Interviewer: The target is a response regulator from Marinomonas.

Target sequence: MSIKMAKILMVDDELTSIEAVRCLLNANVDIKTAGTGKAAIDLLNNENFDLVLLDVDLPDISGFDICNHIKQQEHTKHIPVIFISGYKDLIFEMQAYEAGAADYLSKPVNLIRLLMRINVNLNIKLPIPKIG

Starting minibinder: STLSLLKRVLRLVQIRHANPVRLINHVDPSLLPELAEEQREFFGKVERFLRDLEENLRLSGDNKRAIAAIREAMAEQAREAARLRREKVRAAQ

Designer: All structures and binding effects here are computed predictions, not measurements.

Interviewer: The first variant changes the binder's Leu10 to Tyr, in helix 1. The leucine has no lasting target contact.

Designer: Predicted binding is unchanged. Tyrosine finds no steady partner either, and the starting design remains the baseline.

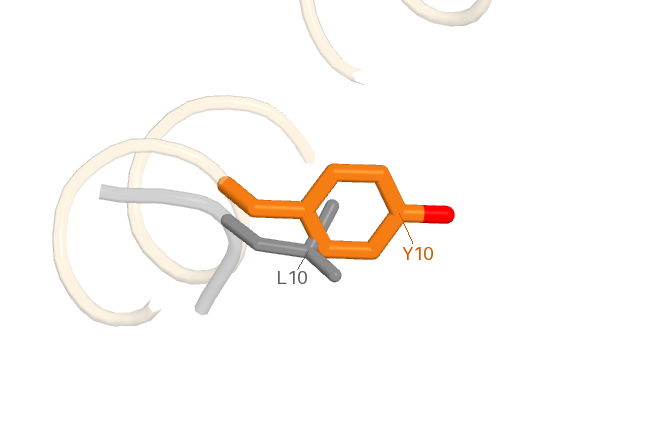
Leu10 to Tyr, with the old side chain gray and the new orange; target residues, blue in close-ups, are too distant to appear. Throughout, dashed lines are the polar contacts of just the one model drawn; the text follows the consensus of the predictions, so the two can differ.

Interviewer: What about Arg8 to Asn, Glu34 to Tyr and Glu41 to Asp? Arg8 pairs with target Glu98. In helix 2, both glutamates pair with target Arg113, and Glu34 hydrogen-bonds to target Asn110.

Designer: This ranks far worse. Asp41 keeps its salt bridge, but Asn8 only grazes the target and Tyr34 rests against target Ile131. The lost charge pairs probably matter.

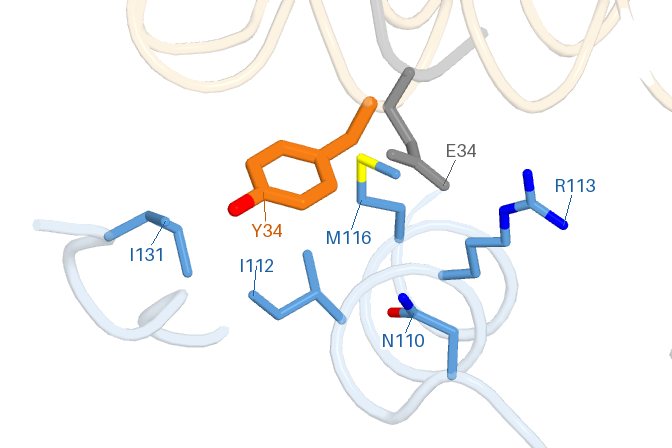
Glu34 to Tyr, with target Asn110, Arg113 and Ile131.

Interviewer: Next come Leu5 to Phe, Glu34 to Leu and Glu38 to Arg. Leu5 brushes target Ile91 and Met94, while Glu34 and Glu38 pair with target Arg113 and Arg117, respectively.

Designer: Predicted binding is reduced, and the binder shifts. Phe5 gains packing, Leu34 meets target Met116 and Val120, and Arg38 pairs with target Asp103. Helix 1 loses contacts with target Tyr97, so the new partners may come at its expense.

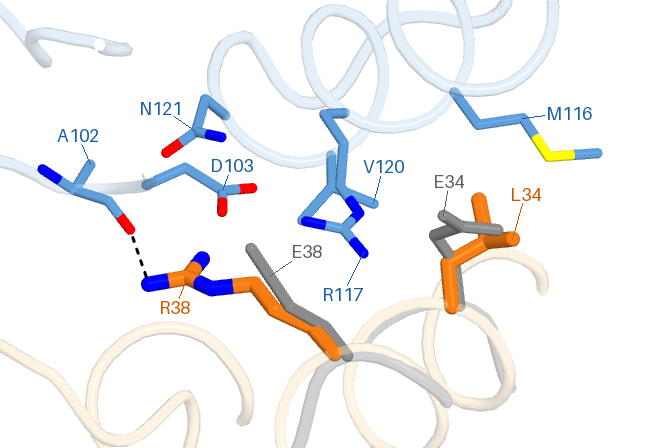
Glu38 to Arg and Glu34 to Leu, old binder overlaid on the new pose, with target Asp103, Met116, Arg117 and Val120.

Interviewer: And Asn63 to Ala, in helix 3, where asparagine has no steady partner on the target?

Designer: The edit is predicted to be neutral. Alanine also stays out of the interface, and the baseline stands.

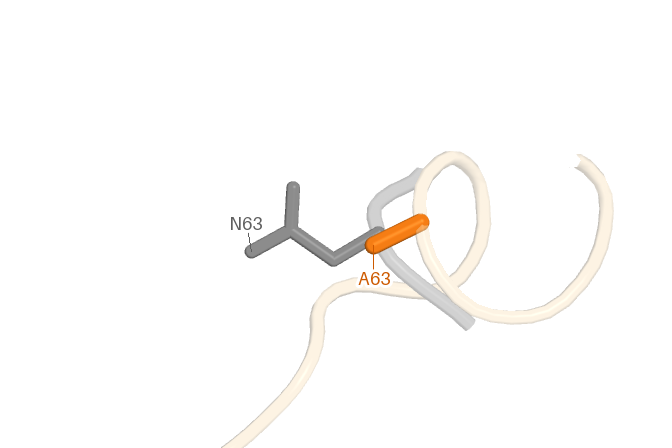
Asn63 to Ala, with no target residue close enough to show.

Interviewer: Take Leu12 to Ile, Arg16 to Ala and Phe49 to His. Leu12 lies against target Glu93, Met94 and Tyr97, Arg16 pairs with that Glu93 and touches Tyr97, and Phe49 covers target Leu90.

Designer: The variant ranks worse. His49 preserves its contact, but Ile12 loses target Glu93 and Ala16 reaches nothing. Removing arginine's charge and long side chain plausibly contributes.

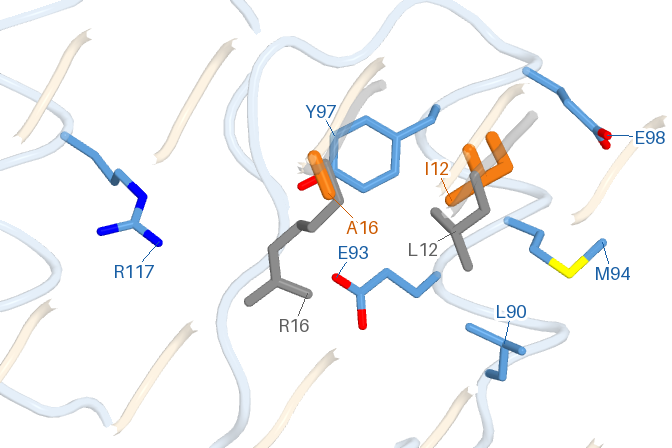
Leu12 to Ile and Arg16 to Ala, with target Glu93, Met94 and Tyr97.

Interviewer: How about Leu31 to His, Glu38 to Tyr and Lys45 to Pro? Leu31 touches target Met116 and Ile128, Glu38 pairs with target Arg117, and Lys45 bonds to target Glu93 and the Lys88 backbone.

Designer: They are predicted to destabilize the complex greatly. His31 and Tyr38 hydrogen-bond to the target's Pro129 backbone and Arg117, respectively, but the salt bridges from 38 and 45 vanish. Proline may also distort helix 2.

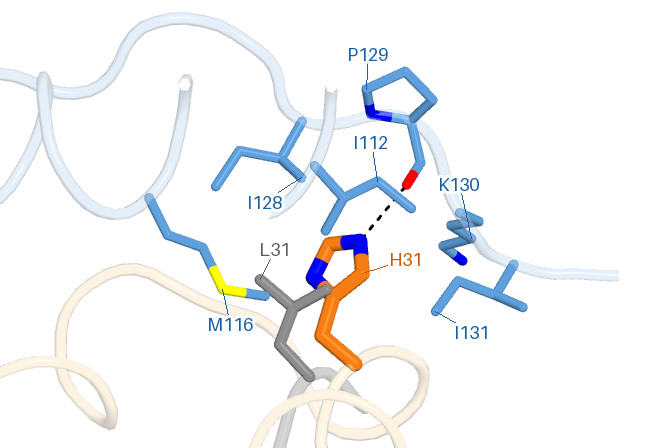
Leu31 to His, with target Met116, Ile128 and Pro129.

Interviewer: Consider His26 to Phe, Val27 to Met and Glu38 to Asp. The old residues contact target Val120, Met116 and Arg117, respectively.

Designer: It ranks about the same, so nothing carries forward. Phe26 spreads across the target from Asn119 to Lys125, Met27 keeps its partner, and Asp38 pairs with target Arg113 and Arg117. Lost contacts at binder Leu12 and Arg16 may offset any gain.

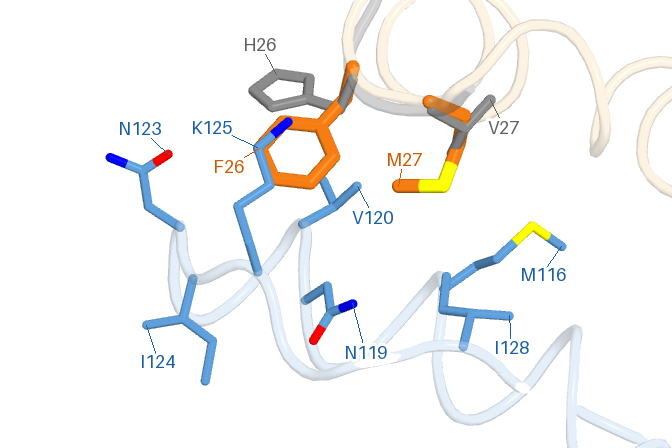
His26 to Phe and Val27 to Met, with target Met116, Val120, Asn123 and Lys125.

Interviewer: Then Arg16 to His, Arg22 to Gln and Glu41 to Arg? Arg16 pairs with target Glu93, Arg22 touches target Val120, and Glu41 pairs with target Arg113.

Designer: The combination is predicted to be deleterious. Gln22 holds its contact, His16 keeps only a hydrogen bond, and Arg41 disengages. Binder Glu34 also loses its salt bridge, suggesting poorer charge matching.

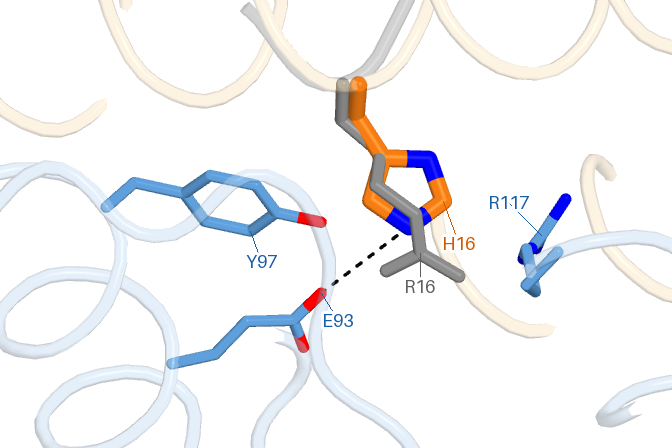
Arg16 to His, with target Glu93, Tyr97 and Arg117.

Interviewer: What of Phe49 to His, Arg58 to Pro and Asn63 to Glu? Only Phe49 steadily touches the target, at Leu90.

Designer: Predicted binding holds level, as does the baseline. His49 maintains that contact and the others make none. The histidine thus seems an unlikely cause of the earlier decline.

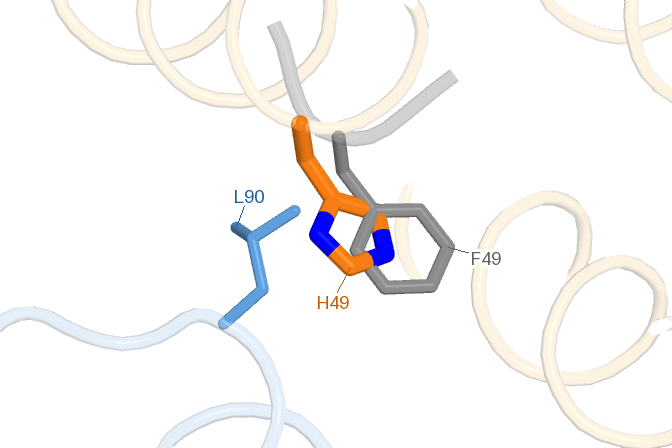
Phe49 to His, with target Leu90.

Interviewer: Now Asn19 to Phe, Leu23 to Ile and Glu34 to Leu. Asn19 hydrogen-bonds to the target's Ala102 backbone, Leu23 touches target Met116, Arg117 and Val120, and Glu34 engages target Asn110 and Arg113.

Designer: These are predicted to be neutral together and aren't kept. Phe19 meets target Arg117 and Val120, Ile23 retains only Val120, and Leu34 lies along target Ile112, Arg113 and Met116. Binder Glu38 picks up the Arg113 salt bridge, which, with the new packing, may compensate.

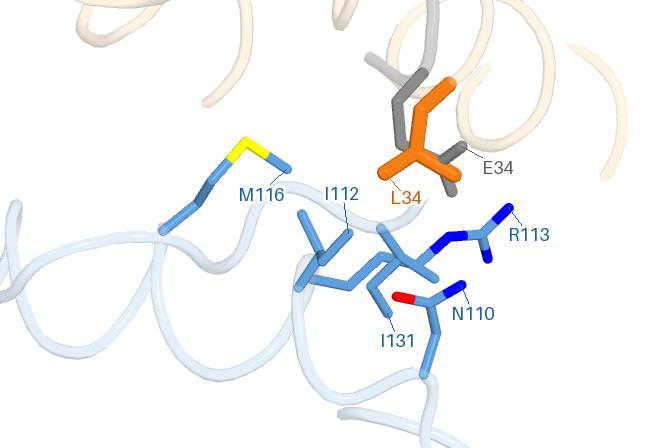
Glu34 to Leu, with target Ile112, Arg113 and Met116.

Interviewer: And Leu23 to Ala, Glu34 to Asp and Glu38 to Arg? Leu23 sits against the target's Met116 and Val120, and the glutamates pair with its Arg113 and Arg117.

Designer: Predicted binding is sharply reduced. Asp34 keeps its salt bridge, but Ala23 loses contact. Arg38 reaches target Asp103 while crowding target Arg117. Lost hydrophobic packing and charge repulsion are both plausible causes.

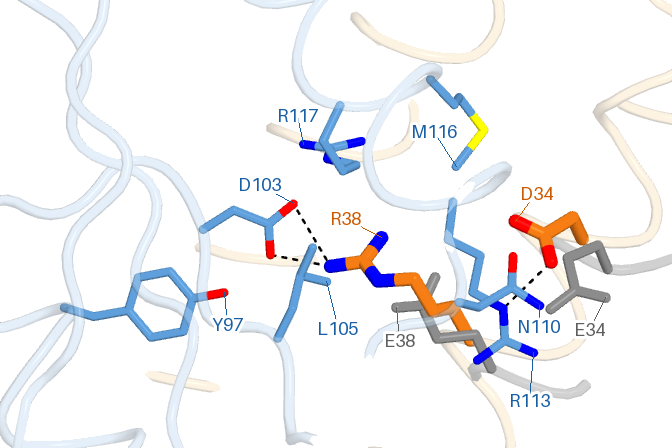
Glu38 to Arg and Glu34 to Asp, with target Asp103, Arg113 and Arg117.

Interviewer: Next are Lys7 to Gln, His26 to Phe and Glu37 to Lys. Lys7 has no steady target contact, His26 touches target Val120, and Glu37 grazes target Arg113.

Designer: This ranks better and becomes the baseline. Phe26 covers target Asn119, Val120, Asn123 and Lys125, with a backbone hydrogen bond to the last. Gln7 stays free, and Lys37 sits near the like-charged target Arg113. The broader packing may help, though Phe26 isn't isolated and appeared earlier in a neutral variant.

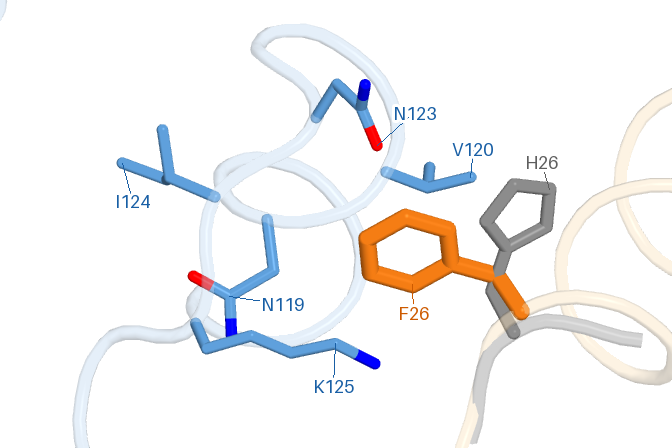
His26 to Phe, with target Asn119, Val120, Asn123 and Lys125.

Interviewer: What about Pro20 to Met, in helix 1? The proline makes no lasting target contact.

Designer: It is predicted to stabilize the complex and joins the baseline. Met20 has no steady partner either. Binder Ile15 regains target Tyr97 and binder Glu38 pairs with target Arg113, while binder Asn19 and Phe26 lose hydrogen bonds. Contacts don't clearly explain the gain; removing proline may let the helix settle differently.

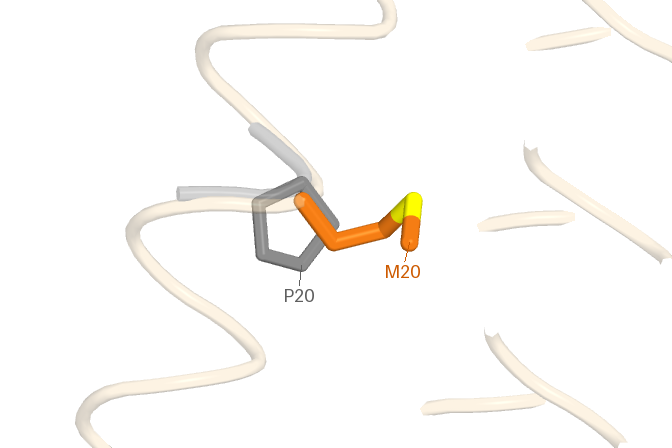
Pro20 to Met, with no target residue close enough to show.

Interviewer: Take Glu34 to Gln, Leu35 to Gln and Lys37 to Leu. Glu34 engages target Asn110 and Arg113, Leu35 touches target Met116, and Lys37 lies near target Arg113.

Designer: The set is predicted to be strongly deleterious. Gln35 keeps its contact and hydrogen-bonds to target Arg117, but Gln34 only brushes target Asn110 and Leu37 touches nothing. Target Arg113 loses its pairing with binder positions 34 and 41, a likely cost.

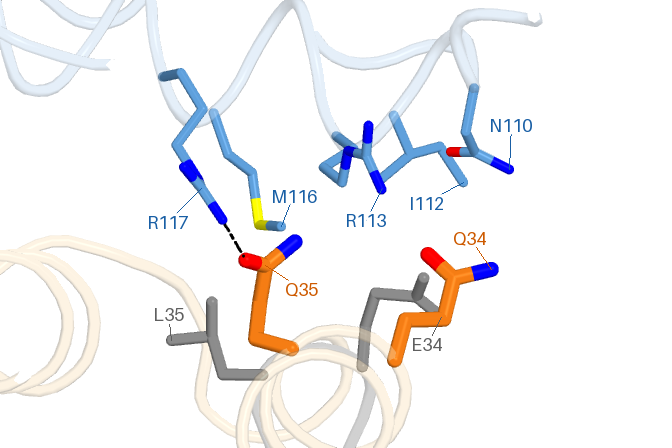
Glu34 to Gln and Leu35 to Gln, with target Asn110, Arg113, Met116 and Arg117.

Interviewer: And Asp52 to Asn, in helix 2, where aspartate has no steady target partner?

Designer: Predicted binding is unchanged. Asparagine has none either, and the baseline keeps Asp52.

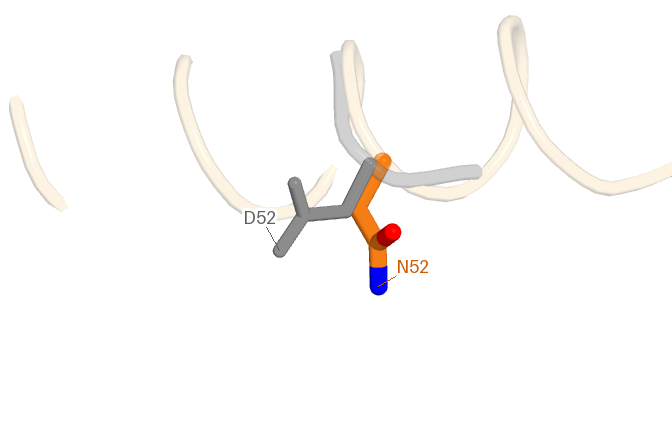
Asp52 to Asn, with no target residue close enough to show.

Interviewer: How about Arg11 to Asn, Phe42 to Leu and Phe49 to Tyr? Arg11 is free of the target, Phe42 skims its Leu90 and Glu93, and Phe49 covers its Leu90.

Designer: The variant ranks level and isn't adopted. Asn11 and Leu42 make no lasting contact. Tyr49 still covers target Leu90, which apparently accepts various rings.

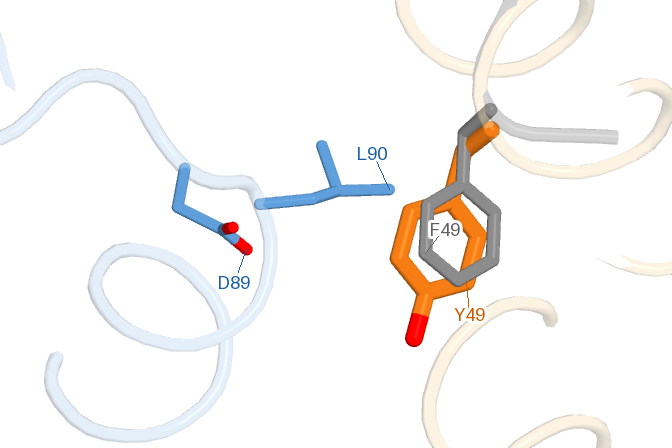
Phe49 to Tyr, with target Asp89 and Leu90.

Interviewer: Consider Leu5 to Gln, Phe26 to Tyr and Glu38 to Arg. Leu5 grazes target Ile91 and Met94, Phe26 covers the patch around target Val120, and Glu38 pairs with target Arg113 and Arg117.

Designer: It ranks far worse. Gln5 disengages, and Tyr26 hydrogen-bonds to target Asn123 but covers less. Arg38 replaces salt bridges with a positive charge beside target Arg113, probably a major penalty.

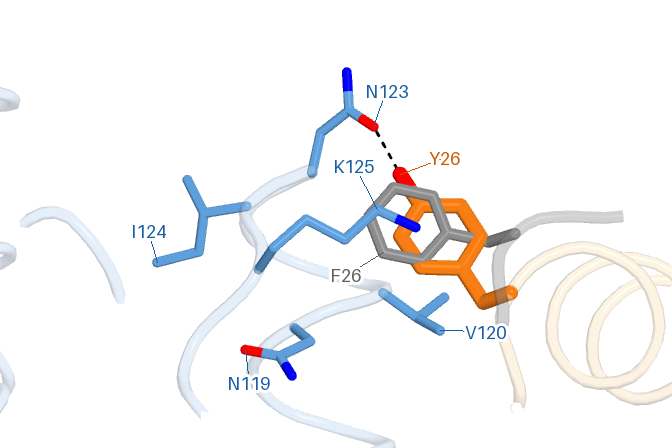
Phe26 to Tyr, with target Asn119, Val120, Asn123 and Lys125.

Interviewer: Then Phe26 to Gln, Glu34 to Tyr and Leu35 to Phe? Phe26 spans target Asn119 to Lys125, Glu34 engages target Asn110 and Arg113, and Leu35 touches target Met116.

Designer: Predicted binding is greatly reduced. Phe35 keeps its partner, but Gln26 touches only target Val120 and Tyr34 only target Ile112. Shrunken packing and a lost salt bridge may both contribute.

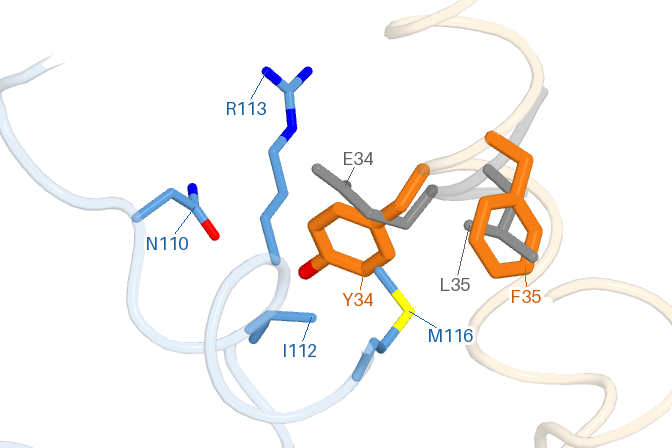
Glu34 to Tyr and Leu35 to Phe, with target Asn110, Ile112, Arg113 and Met116.

Interviewer: Which design is best overall?

Designer: The one carrying Lys7 to Gln, Pro20 to Met, His26 to Phe and Glu37 to Lys. It ranks far better than the start, with a confidently predicted interface.

Final sequence: STLSLLQRVLRLVQIRHANMVRLINFVDPSLLPELAKEQREFFGKVERFLRDLEENLRLSGDNKRAIAAIREAMAEQAREAARLRREKVRAAQ

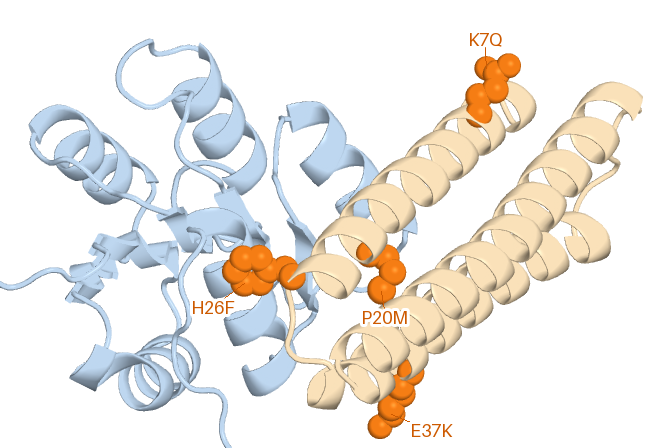
The final complex, target pale blue and binder pale orange, with changed side chains as orange spheres.

Interviewer: What does this target want from a binder?

Designer: The predictions favor hydrophobic packing framed by matching charges. Binder Val9, Leu12 and Ile15 cover the target's Met94 and Tyr97 patch, while Val46 and a ring at 49 meet its Leu90. Binder Leu23, Val27, Leu31 and Leu35 surround target Met116, with Phe26 over target Val120. Methionine is favored over proline at binder position 20.

Acidic binder residues at 34, 38 and 41 suit target Arg113 and Arg117, though leucine at 34 is tolerated in one combination. Binder Arg8 and Arg16 complement target Glu98 and Glu93, and binder Asn19 and Lys45 hydrogen-bond to the target's backbone.

The predictions argue against arginine at binder position 38, tyrosine at 34, alanine at 23, proline at 45 and giving up Arg16. Each comes bundled with other edits, so its individual cost remains uncertain.